# Editing an antibody Fv against Gem-associated protein 7

The surface of Gem-associated protein 7 that this antibody covers is a stretch of strands and loops bordered by the end of a helix. It mixes histidines, serines and charged side chains with nonpolar leucines, valines and prolines. The binder is an Fv, the paired variable domains of a heavy chain and a light chain.

Target sequence: MKSESNDDQLSSKQDARAKLRESFLKAVNSLHGESCSIFTYEQSKLTGTFSSWKPDGSEVLIHDMKTPANIVMTSALLRTPDILAIQFDNPVVLKI

Starting design: VH: QVQLQESGPGLVKPSQTLSLTCSFSGFSSSTNSPGIGWIRQPSGKGLEWLAYIPSRGKTYYNPSLKSRLTISKDTSKNQVSLKITSVTAADTAVYFCARSIFMAFDYWGQGTLVTVSS VL: DIQMTQSTSSLSASVGDRVTITCRASQRISGYLAWYQQKPGKAVKLLIYYANNLQSGVPSRFSGSGSGTDYTLTISSLQQEDFATYFCQQGFSHPYTFGQGTKLEIK

Co-folded model of the target and the binder:
């Protein structure tokens, strides 16, 4: 039996997951301008202003990022897999 | 369905303060939205970003206009305002407000012309 | 400030042509690049964000490419409604800056 029905369902599920990811990332991107701390898996604490999470989820852009060495980077890209957590200084509300 | 509309004075005399309002609809308190920016375009010229105000968090200003800019919001009215003090003829332009997402501007108003003339 | 340069201010082309518009940043912007279309009397329209992501409702004949400092907008088969001015914009660093624009005219 050909699996055409199953292939259509898989493609439809892949499309649905992509739309949900995009919607979530759009909601998170409403946090643009919020002060945050970024904790890395190498146990560094970085601070800065949240700017954007890339639409494919692969990177986070932080503005005015301060390293433990007190170096300030006006724009810094962090790979999502290197991030353990992002803690926002003020309570945040996301509506999806 | 996202819509933005600018309103402004049309004509402003030099040294006065230019006040602009962006009224928007199609995204409300129940919808996450990154924020609103202002961009201007002098006649026959390119676009210049002026300021950005997120739904929450840090506002940003173009340093070329330094302290002449003030951006503010009234969430109860779905409005964002921009003030430019001490205007000169160089501030003559079409002024746009636009919604920002992913570091781009996905919806723009039609623009409002402001002429600075004595 | 990051300067965005569109070296060509005006292009002439015919319907059906493949058109490429270029944009160069004065430093690396890591793909935080958008393309806009502007027509007289109409709202500015976002075409491309993050260098190569097509905005919803934009025809698939539009595409973006590039990395680092060099970016392109391509219209694969020009249509009558595509005659407009096109701007690039970087969103990597404040202040956000735009290219000077490229006007696409009917040959």
């Amino acid at each position: 039996m050909k699996s055409e029905s199953n292939d259509d369902q898989l493609s439809s599920k892949q499309d649905a997951r992509a739309k949900l990811r995009e919607s979530f990332l759009k909601a998170v991107n409403s946090l643009h301008g919020e002060s945050c701390s970024i904790f890395t898996y190498e146990q560094s604490k970085l601070t800065g202003t949240f700017s954007s999470w890339k639409p494919d989820g692969s990177e986070v852009l932080i503005h005015d990022m301060k390293t433990p060495a007190n170096i300030v980077m006006t724009s810094a890209l962090l790979r999502t897999p290197d991030i353990l957590a992002i803690q926002f200084d003020n309570p945040v509300v996301l509506k999806i | 369905q996202v819509q933005l509309q600018e309103s402004g004075p049309g004509l402003v005399k030099p040294s006065q303060t230019l006040s602009l309002t962006c009224s928007f609809s199609g995204f409300s308190s129940s919808t996450n939205s990154p924020g609103i920016g202002w961009i201007r375009q002098p006649s026959g010229k390119g676009l210049e970003w002026l300021a950005y105000i997120p739904s929450r968090g840090k506002t940003y200003y173009n340093p070329s206009l330094k302290s002449r800019l003030t951006i503010s919001k009234d969430t109860s009215k779905n409005q964002v305002s921009l003030k430019i003090t001490s205007v000169t003829a160089a501030d003559t332009a079409v002024y746009f407000c636009a919604r920002s997402i992913f570091m781009a501007f996905d919806y723009w108003g039609q623009g409002t012309l402001v002429t600075v003339s004595s | 400030d990051i300067q965005m340069t569109q070296s060509t201010s005006s292009l002439s082309a015919s319907v059906g042509d493949r058109v490429t518009i270029t944009c160069r940043a004065s430093q690396r912007i890591s793909g935080y690049l958008a393309w806009y279309q502007q027509k007289p009397g109409k709202a500015v329209k976002l075409l491309i964000y993050y260098a190569n992501n097509l905005q919803s409702g934009v025809p698939s004949r539009f595409s973006g490419s590039g990395s680092g400092t060099d970016y392109t907008l391509t219209i694969s088969s020009l249509q009558q409604e595509d005659f407009a001015t096109y701007f690039c914009q970087q969103g990597f660093s404040h202040p956000y800056t735009f290219g000077q624009g490229t006007k696409l005219e009917i040959k």

Residues are numbered sequentially along each chain shown, not by an antibody convention. All structures and changes in binding described here are computed, and none has been measured.

In the starting model, heavy-chain Arg56 and Lys58 form salt bridges with target Glu34 and Asp64, respectively, while heavy-chain Tyr52 and Met103 rest against target His32. Light-chain aromatic residues cover target Lys54, Pro55, Leu61, His63 and Leu77. Each variant is built from and compared with the baseline, the best design so far.

## Variant 1: light-chain Phe92Gln and His94Lys

With light-chain Phe92Gln and His94Lys, the predicted association with the target deteriorates sharply. In the baseline, light-chain Phe92 lies against target Leu61, Ser75 and Leu77, and light-chain His94 meets target His63. The variant cannot be placed reliably on the target, so its contacts are unknown. Replacing both rings with flexible polar chains may remove useful packing, but neither edit can be blamed alone. The starting design remains the baseline.

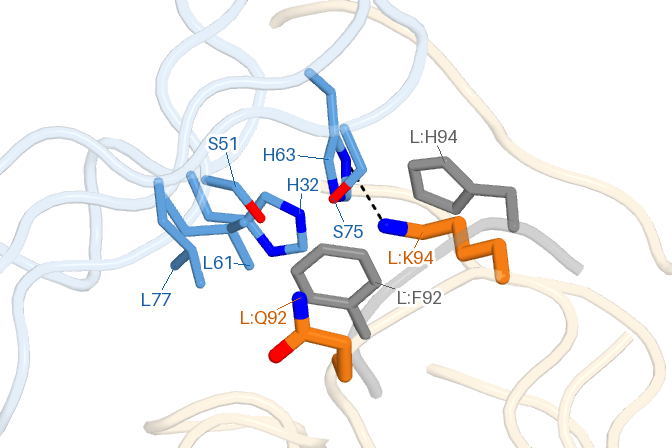
Light-chain Phe92Gln and His94Lys near target Leu61, His63, Ser75 and Leu77, with old side chains in gray, new ones in orange and target residues in blue. Here and below, any dashes link polar atoms that lie close in one sampled model; only those that persist from model to model count as bonds in the text.

## Variant 2: heavy-chain Lys58Leu and light-chain Tyr32Leu

The complex bearing heavy-chain Lys58Leu and light-chain Tyr32Leu is predicted to be about as tight as the baseline. Heavy-chain Leu58 gives up the salt bridge to target Asp64 but keeps the backbone hydrogen bond with target Gly33. Light-chain Leu32 still reaches target Leu61, though no longer Leu77. New contacts elsewhere, including a hydrogen bond from heavy-chain Tyr52 to target His32, may offset these losses. Neither edit is kept.

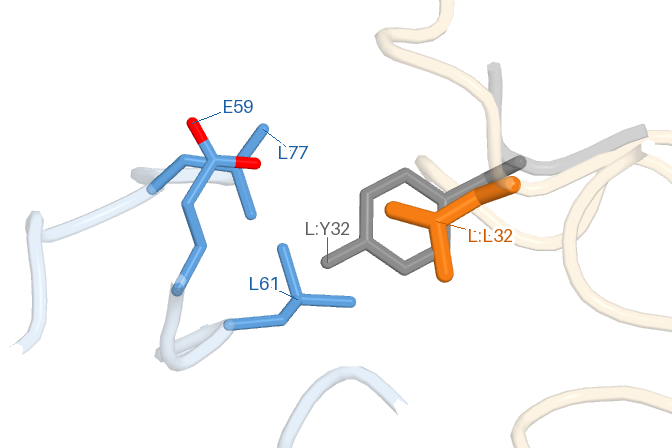
Light-chain Tyr32Leu beside target Glu59, Leu61 and Leu77.

## Variant 3: heavy-chain Met103Arg and light-chain Ser93Asp

The computed verdict on heavy-chain Met103Arg and light-chain Ser93Asp is improved binding. Like the methionine, the arginine lies along target Ser51 and Ser52, but it also reaches Leu61 and hydrogen-bonds to His32. The aspartate replaces a marginal contact with a hydrogen bond to target Ser75, which loses its bond to the backbone of light-chain Phe92. Either edit could suit this partly polar surface, and both enter the baseline.

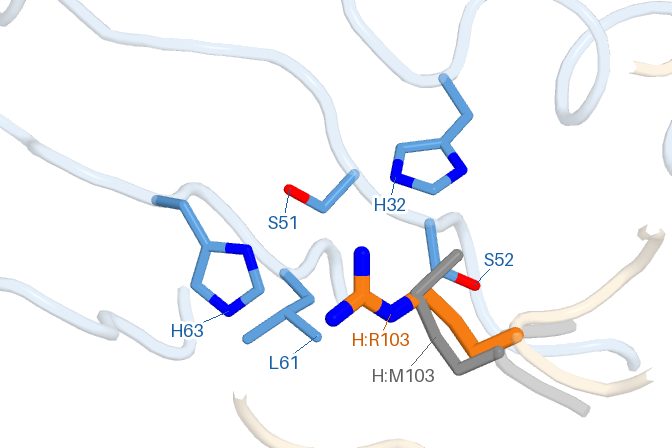
Heavy-chain Met103Arg among target His32, Ser51, Ser52 and Leu61.

## Variant 4: heavy-chain Tyr60Arg

Heavy-chain Tyr60Arg registers as a predicted gain in affinity. The tyrosine only grazes target His32 and Thr49, whereas the arginine forms a salt bridge with target Asp64, the likely source of the gain. Heavy-chain Pro54 also settles against target His32 and Gly33. Target His32 gains a hydrogen bond with the backbone of heavy-chain Gly35 and loses those with heavy-chain Tyr52 and Arg103. The edit is carried forward.

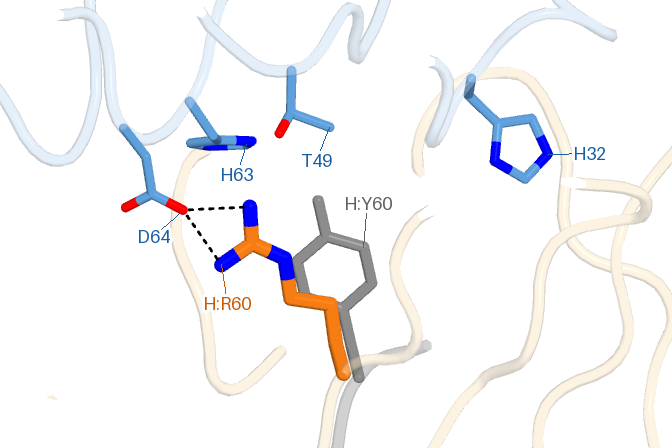
Heavy-chain Tyr60Arg with target His32, Thr49, His63 and Asp64.

## Variant 5: heavy-chain Ser100Asn

With heavy-chain Ser100Asn in place, the Fv is expected to bind the target better. Serine and asparagine both hydrogen-bond to target His32 through the backbone, and the only new contact is between light-chain Asn53 and target Pro55. The contacts offer no clear explanation for the gain. The edit joins the baseline.

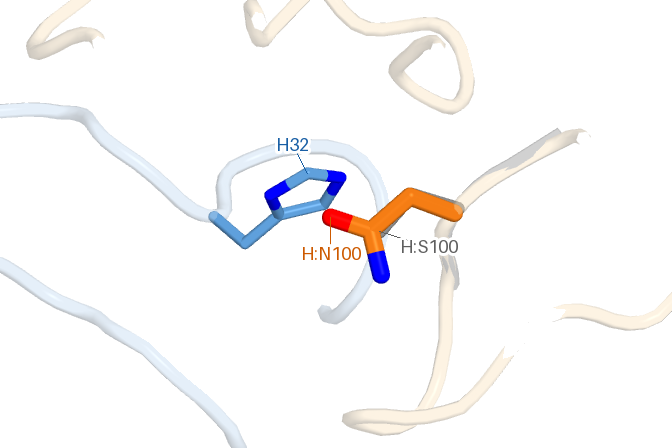
Heavy-chain Ser100Asn next to target His32.

## Variant 6: heavy-chain Gly35Ser and light-chain Phe92Ile

With heavy-chain Gly35Ser and light-chain Phe92Ile, the modelled association improves. Glycine offers target His32 only a backbone hydrogen bond, while serine both bonds to it and fits against it, joined by heavy-chain Tyr52. The isoleucine keeps the backbone bond to target His63 but loses the ring's packing with Leu61, Ser75 and Leu77. A closer fit around target His32 may outweigh that loss, although the edits are not tested separately. Both are kept.

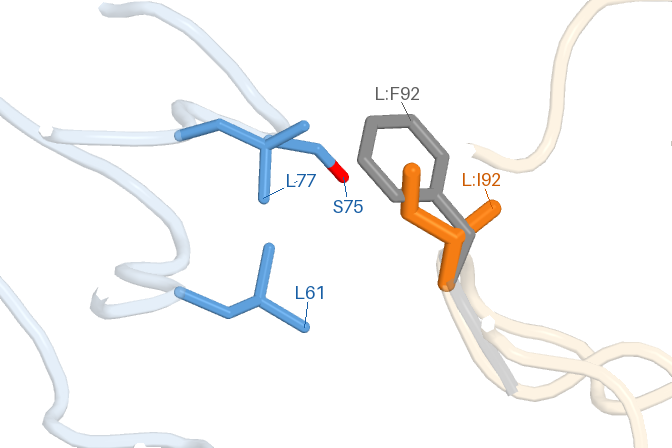
Light-chain Phe92Ile facing target Leu61, Ser75 and Leu77.

## Variant 7: light-chain Tyr50Leu and His94Leu

The complex bearing light-chain Tyr50Leu and His94Leu is predicted to be far looser than the baseline. The tyrosine hydrogen-bonds to target Ser52 and covers Lys54 and Pro55, and the histidine adjoins target His63. No trustworthy bound structure emerges for the variant, but leucine can supply neither a flat ring nor a side-chain hydrogen bond. Variant 1 also replaces light-chain His94, which suggests, without isolating it, that this residue matters. The baseline stands.

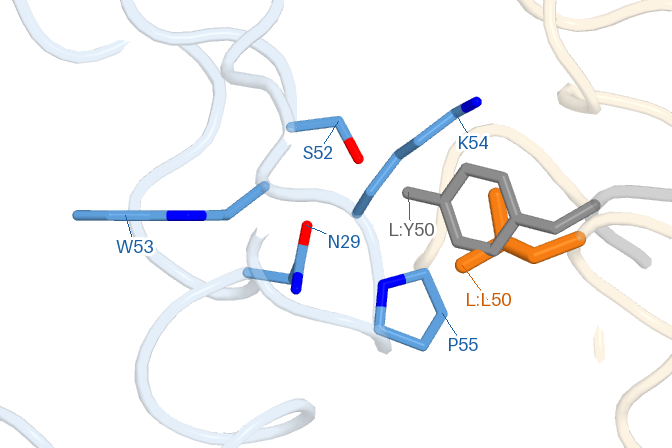
Light-chain Tyr50Leu near target Ser52, Trp53, Lys54 and Pro55.

## Variant 8: heavy-chain Ser35Thr

The computed verdict on heavy-chain Ser35Thr is reduced binding. Threonine retains a hydroxyl group, yet it loses the serine's hydrogen bond and scarcely meets target His32. Heavy-chain Pro54 and Asn100 also lose their contacts with that histidine, although heavy-chain Tyr52 gains a hydrogen bond to it. The added methyl group probably disturbs a closely fitted site. Serine stays.

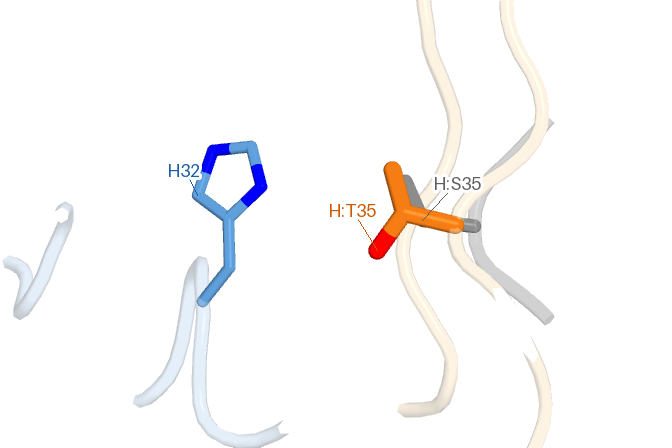
Heavy-chain Ser35Thr beside target His32.

## Variant 9: heavy-chain Arg56Asp

Heavy-chain Arg56Asp registers as a large predicted loss of affinity. The arginine lies against target Glu34, forms a salt bridge with it and hydrogen-bonds to the backbone of target Pro91. The variant has no dependable bound arrangement to inspect. Aspartate is presumably too short to span this site, and it would bring a negative charge toward the glutamate. The edit is dropped.

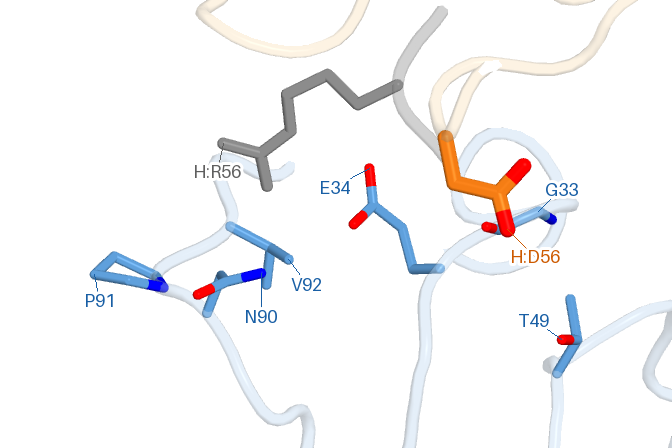
Heavy-chain Arg56Asp with target Glu34, Asn90, Pro91 and Val92.

## Variant 10: heavy-chain Arg103Ser

With heavy-chain Arg103Ser in place, the Fv is expected to bind less well. Serine gains a hydrogen bond to target Ser52 but gives up the arginine's packing across Ser51, Ser52 and Leu61. Heavy-chain Asn100 also loses its backbone bond to target His32. New light-chain bonds to target Thr74 and Ser75 apparently cannot make up for the long side chain. The baseline keeps arginine.

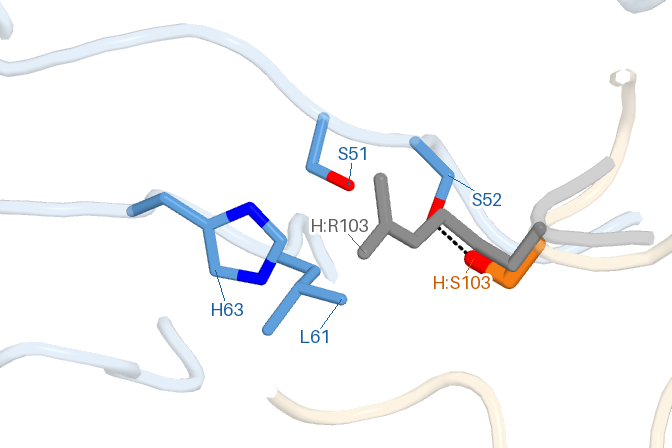
Heavy-chain Arg103Ser among target Ser51, Ser52, Leu61 and His63.

## Variant 11: heavy-chain Ser30Thr and light-chain Tyr49Trp

With heavy-chain Ser30Thr and light-chain Tyr49Trp, the predicted association deteriorates. Threonine, like serine, only brushes target Lys95, and tryptophan rests on target Pro55 as the framework tyrosine does. These contacts explain little. However, target Lys54 loses its contacts with light-chain Ser30 and Tyr32, so the larger ring may displace the neighboring loop. Neither edit is retained.

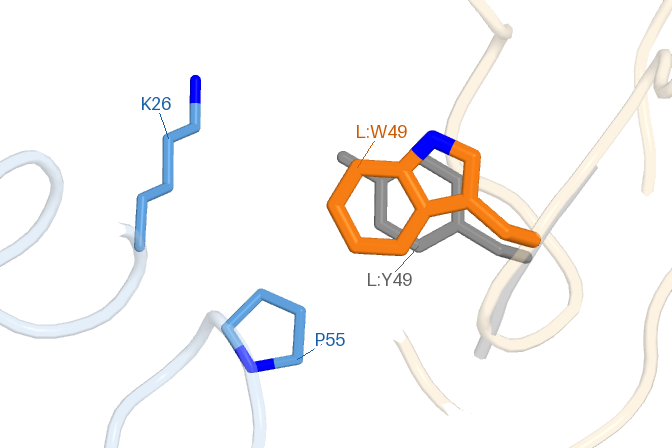
Light-chain Tyr49Trp near target Lys26 and Pro55.

## Variant 12: heavy-chain Arg56Gln and light-chain Tyr49Gln

The complex bearing heavy-chain Arg56Gln and light-chain Tyr49Gln is modelled as looser than the baseline. Neutral and shorter than arginine, heavy-chain Gln56 loses both the salt bridge to target Glu34 and the bond to Pro91. Light-chain Gln49 hardly reaches target Pro55, which heavy-chain Phe102 now contacts. Light-chain Ser30 and Tyr32 again let go of target Lys54. Either edit could account for the decline, and both are discarded.

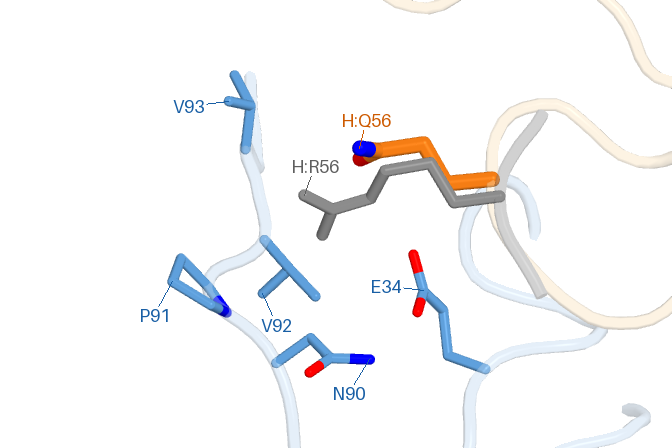
Heavy-chain Arg56Gln with target Glu34, Asn90, Pro91 and Val92.

## Variant 13: heavy-chain Arg56Ile and Arg103Thr

The computed verdict on heavy-chain Arg56Ile and Arg103Thr is greatly reduced binding. The isoleucine touches target Asn90, and its loop makes new backbone hydrogen bonds to target Glu34, but the salt bridge and the bond to Pro91 are gone. The threonine makes little contact with target Ser51, Ser52 or Leu61. Heavy-chain Ser35 and Pro54 also part from target His32. These short, branched side chains seem unable to replace the arginines' reach and charge. The baseline is unchanged.

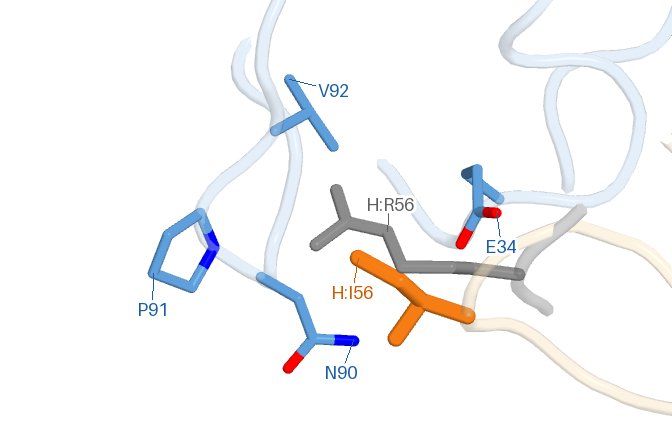
Heavy-chain Arg56Ile beside target Glu34, Asn90, Pro91 and Val92.

## Variant 14: heavy-chain Arg103Gln and light-chain Ser30Glu

Heavy-chain Arg103Gln with light-chain Ser30Glu registers as a predicted loss of affinity. Glutamine preserves the packing with target Ser51, Ser52 and Leu61, while glutamate exchanges a backbone bond to target Lys54 for contact with Leu77. Target His32 loses its contacts with heavy-chain Ser35 and the backbone of heavy-chain Asn100, bonding instead to the side chains of heavy-chain Tyr52 and Asn100. This rearrangement may be the cost. Neither edit is kept.

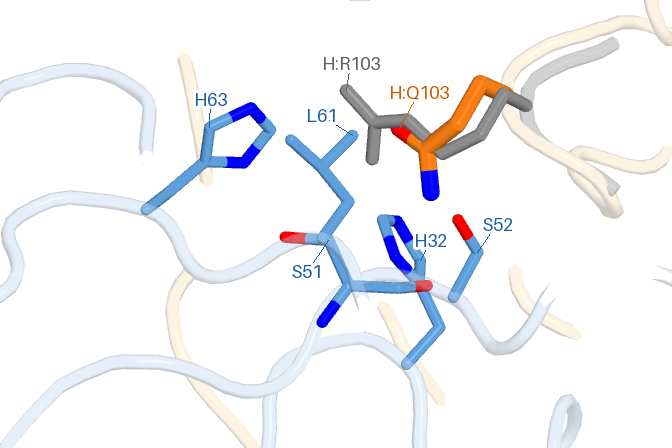
Heavy-chain Arg103Gln among target His32, Ser51, Ser52 and Leu61.

## Variant 15: light-chain Ser30Glu

With light-chain Ser30Glu alone, the Fv is expected to bind about as well as the baseline. The backbone bond to target Lys54 survives, and added contact with target Leu77 brings no evident benefit. The loss in variant 14 therefore probably stems from heavy-chain Arg103Gln, alone or in combination. The baseline retains serine.

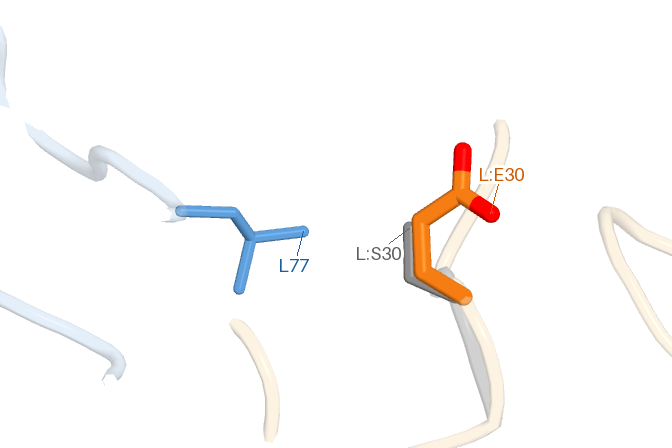
Light-chain Ser30Glu next to target Leu77.

## Variant 16: heavy-chain Ser35Glu and Arg56Lys

With heavy-chain Ser35Glu and Arg56Lys, the predicted association deteriorates sharply. Glutamate still hydrogen-bonds to target His32 but lacks the serine's packing. Lysine preserves the salt bridge to target Glu34 but not the bond to Pro91. Heavy-chain Pro54 separates from target His32 and Gly33, and heavy-chain Lys58 loses its backbone bond, although heavy-chain Phe102 and Arg103 gain contacts. Crowding by glutamate and the loss of arginine's forked tip may both contribute. Neither edit is adopted.

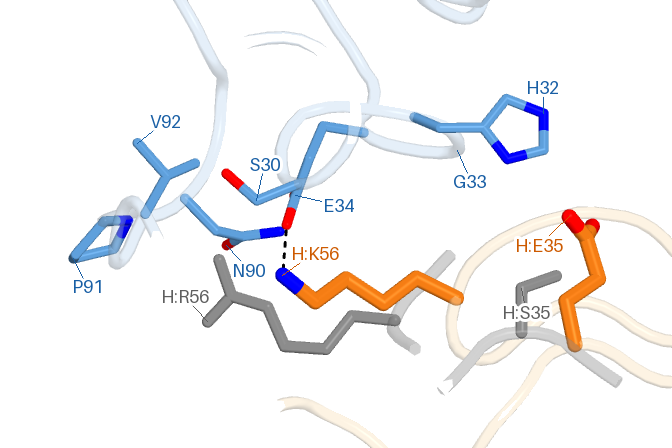
Heavy-chain Arg56Lys and Ser35Glu with target His32, Gly33, Glu34 and Pro91.

## The resulting design

The best design is variant 6, which carries heavy-chain Gly35Ser, Tyr60Arg, Ser100Asn and Met103Arg with light-chain Phe92Ile and Ser93Asp. It is predicted to bind far better than the starting design, and its interface is modelled with confidence.

Final design: VH: QVQLQESGPGLVKPSQTLSLTCSFSGFSSSTNSPSIGWIRQPSGKGLEWLAYIPSRGKTRYNPSLKSRLTISKDTSKNQVSLKITSVTAADTAVYFCARNIFRAFDYWGQGTLVTVSS VL: DIQMTQSTSSLSASVGDRVTITCRASQRISGYLAWYQQKPGKAVKLLIYYANNLQSGVPSRFSGSGSGTDYTLTISSLQQEDFATYFCQQGIDHPYTFGQGTKLEIK

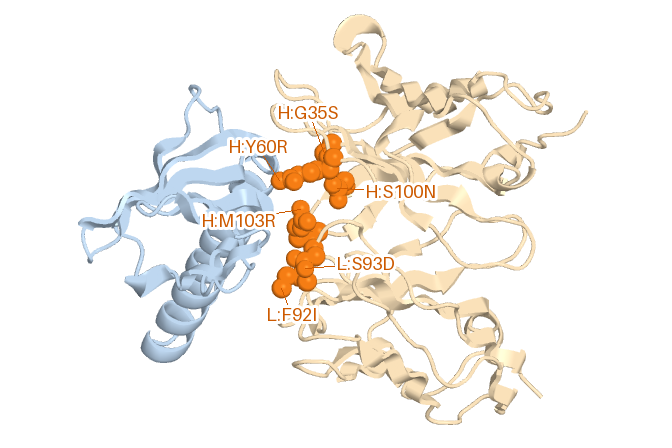
The whole final complex, with the target in pale blue, the binder in pale orange and the side chains that differ from the start as orange spheres.

## What this target wants from a binder

The predictions favor a close fit around target His32. A small serine suits heavy-chain position 35, supported by heavy-chain Tyr52, Pro54 and the backbone of Asn100. Even threonine appears too bulky there.

They also favor arginine at heavy-chain positions 56, 60 and 103. The first links target Glu34 to the Pro91 backbone, the second pairs with target Asp64, and the third stretches across target Ser51, Ser52 and Leu61. Every variant that replaces heavy-chain Arg56 or Arg103 is predicted to bind worse, though most carry a second edit. Short side chains at either position are best avoided, as is an acidic one facing target Glu34.

The light-chain evidence comes mostly from paired edits and is less certain. It favors keeping light-chain Tyr49 and Tyr50 over target Pro55, light-chain His94 against target His63, and light-chain Asp93 bonded to target Ser75. Light-chain position 92 need not be aromatic, and light-chain positions 30 and 32 appear to tolerate some change.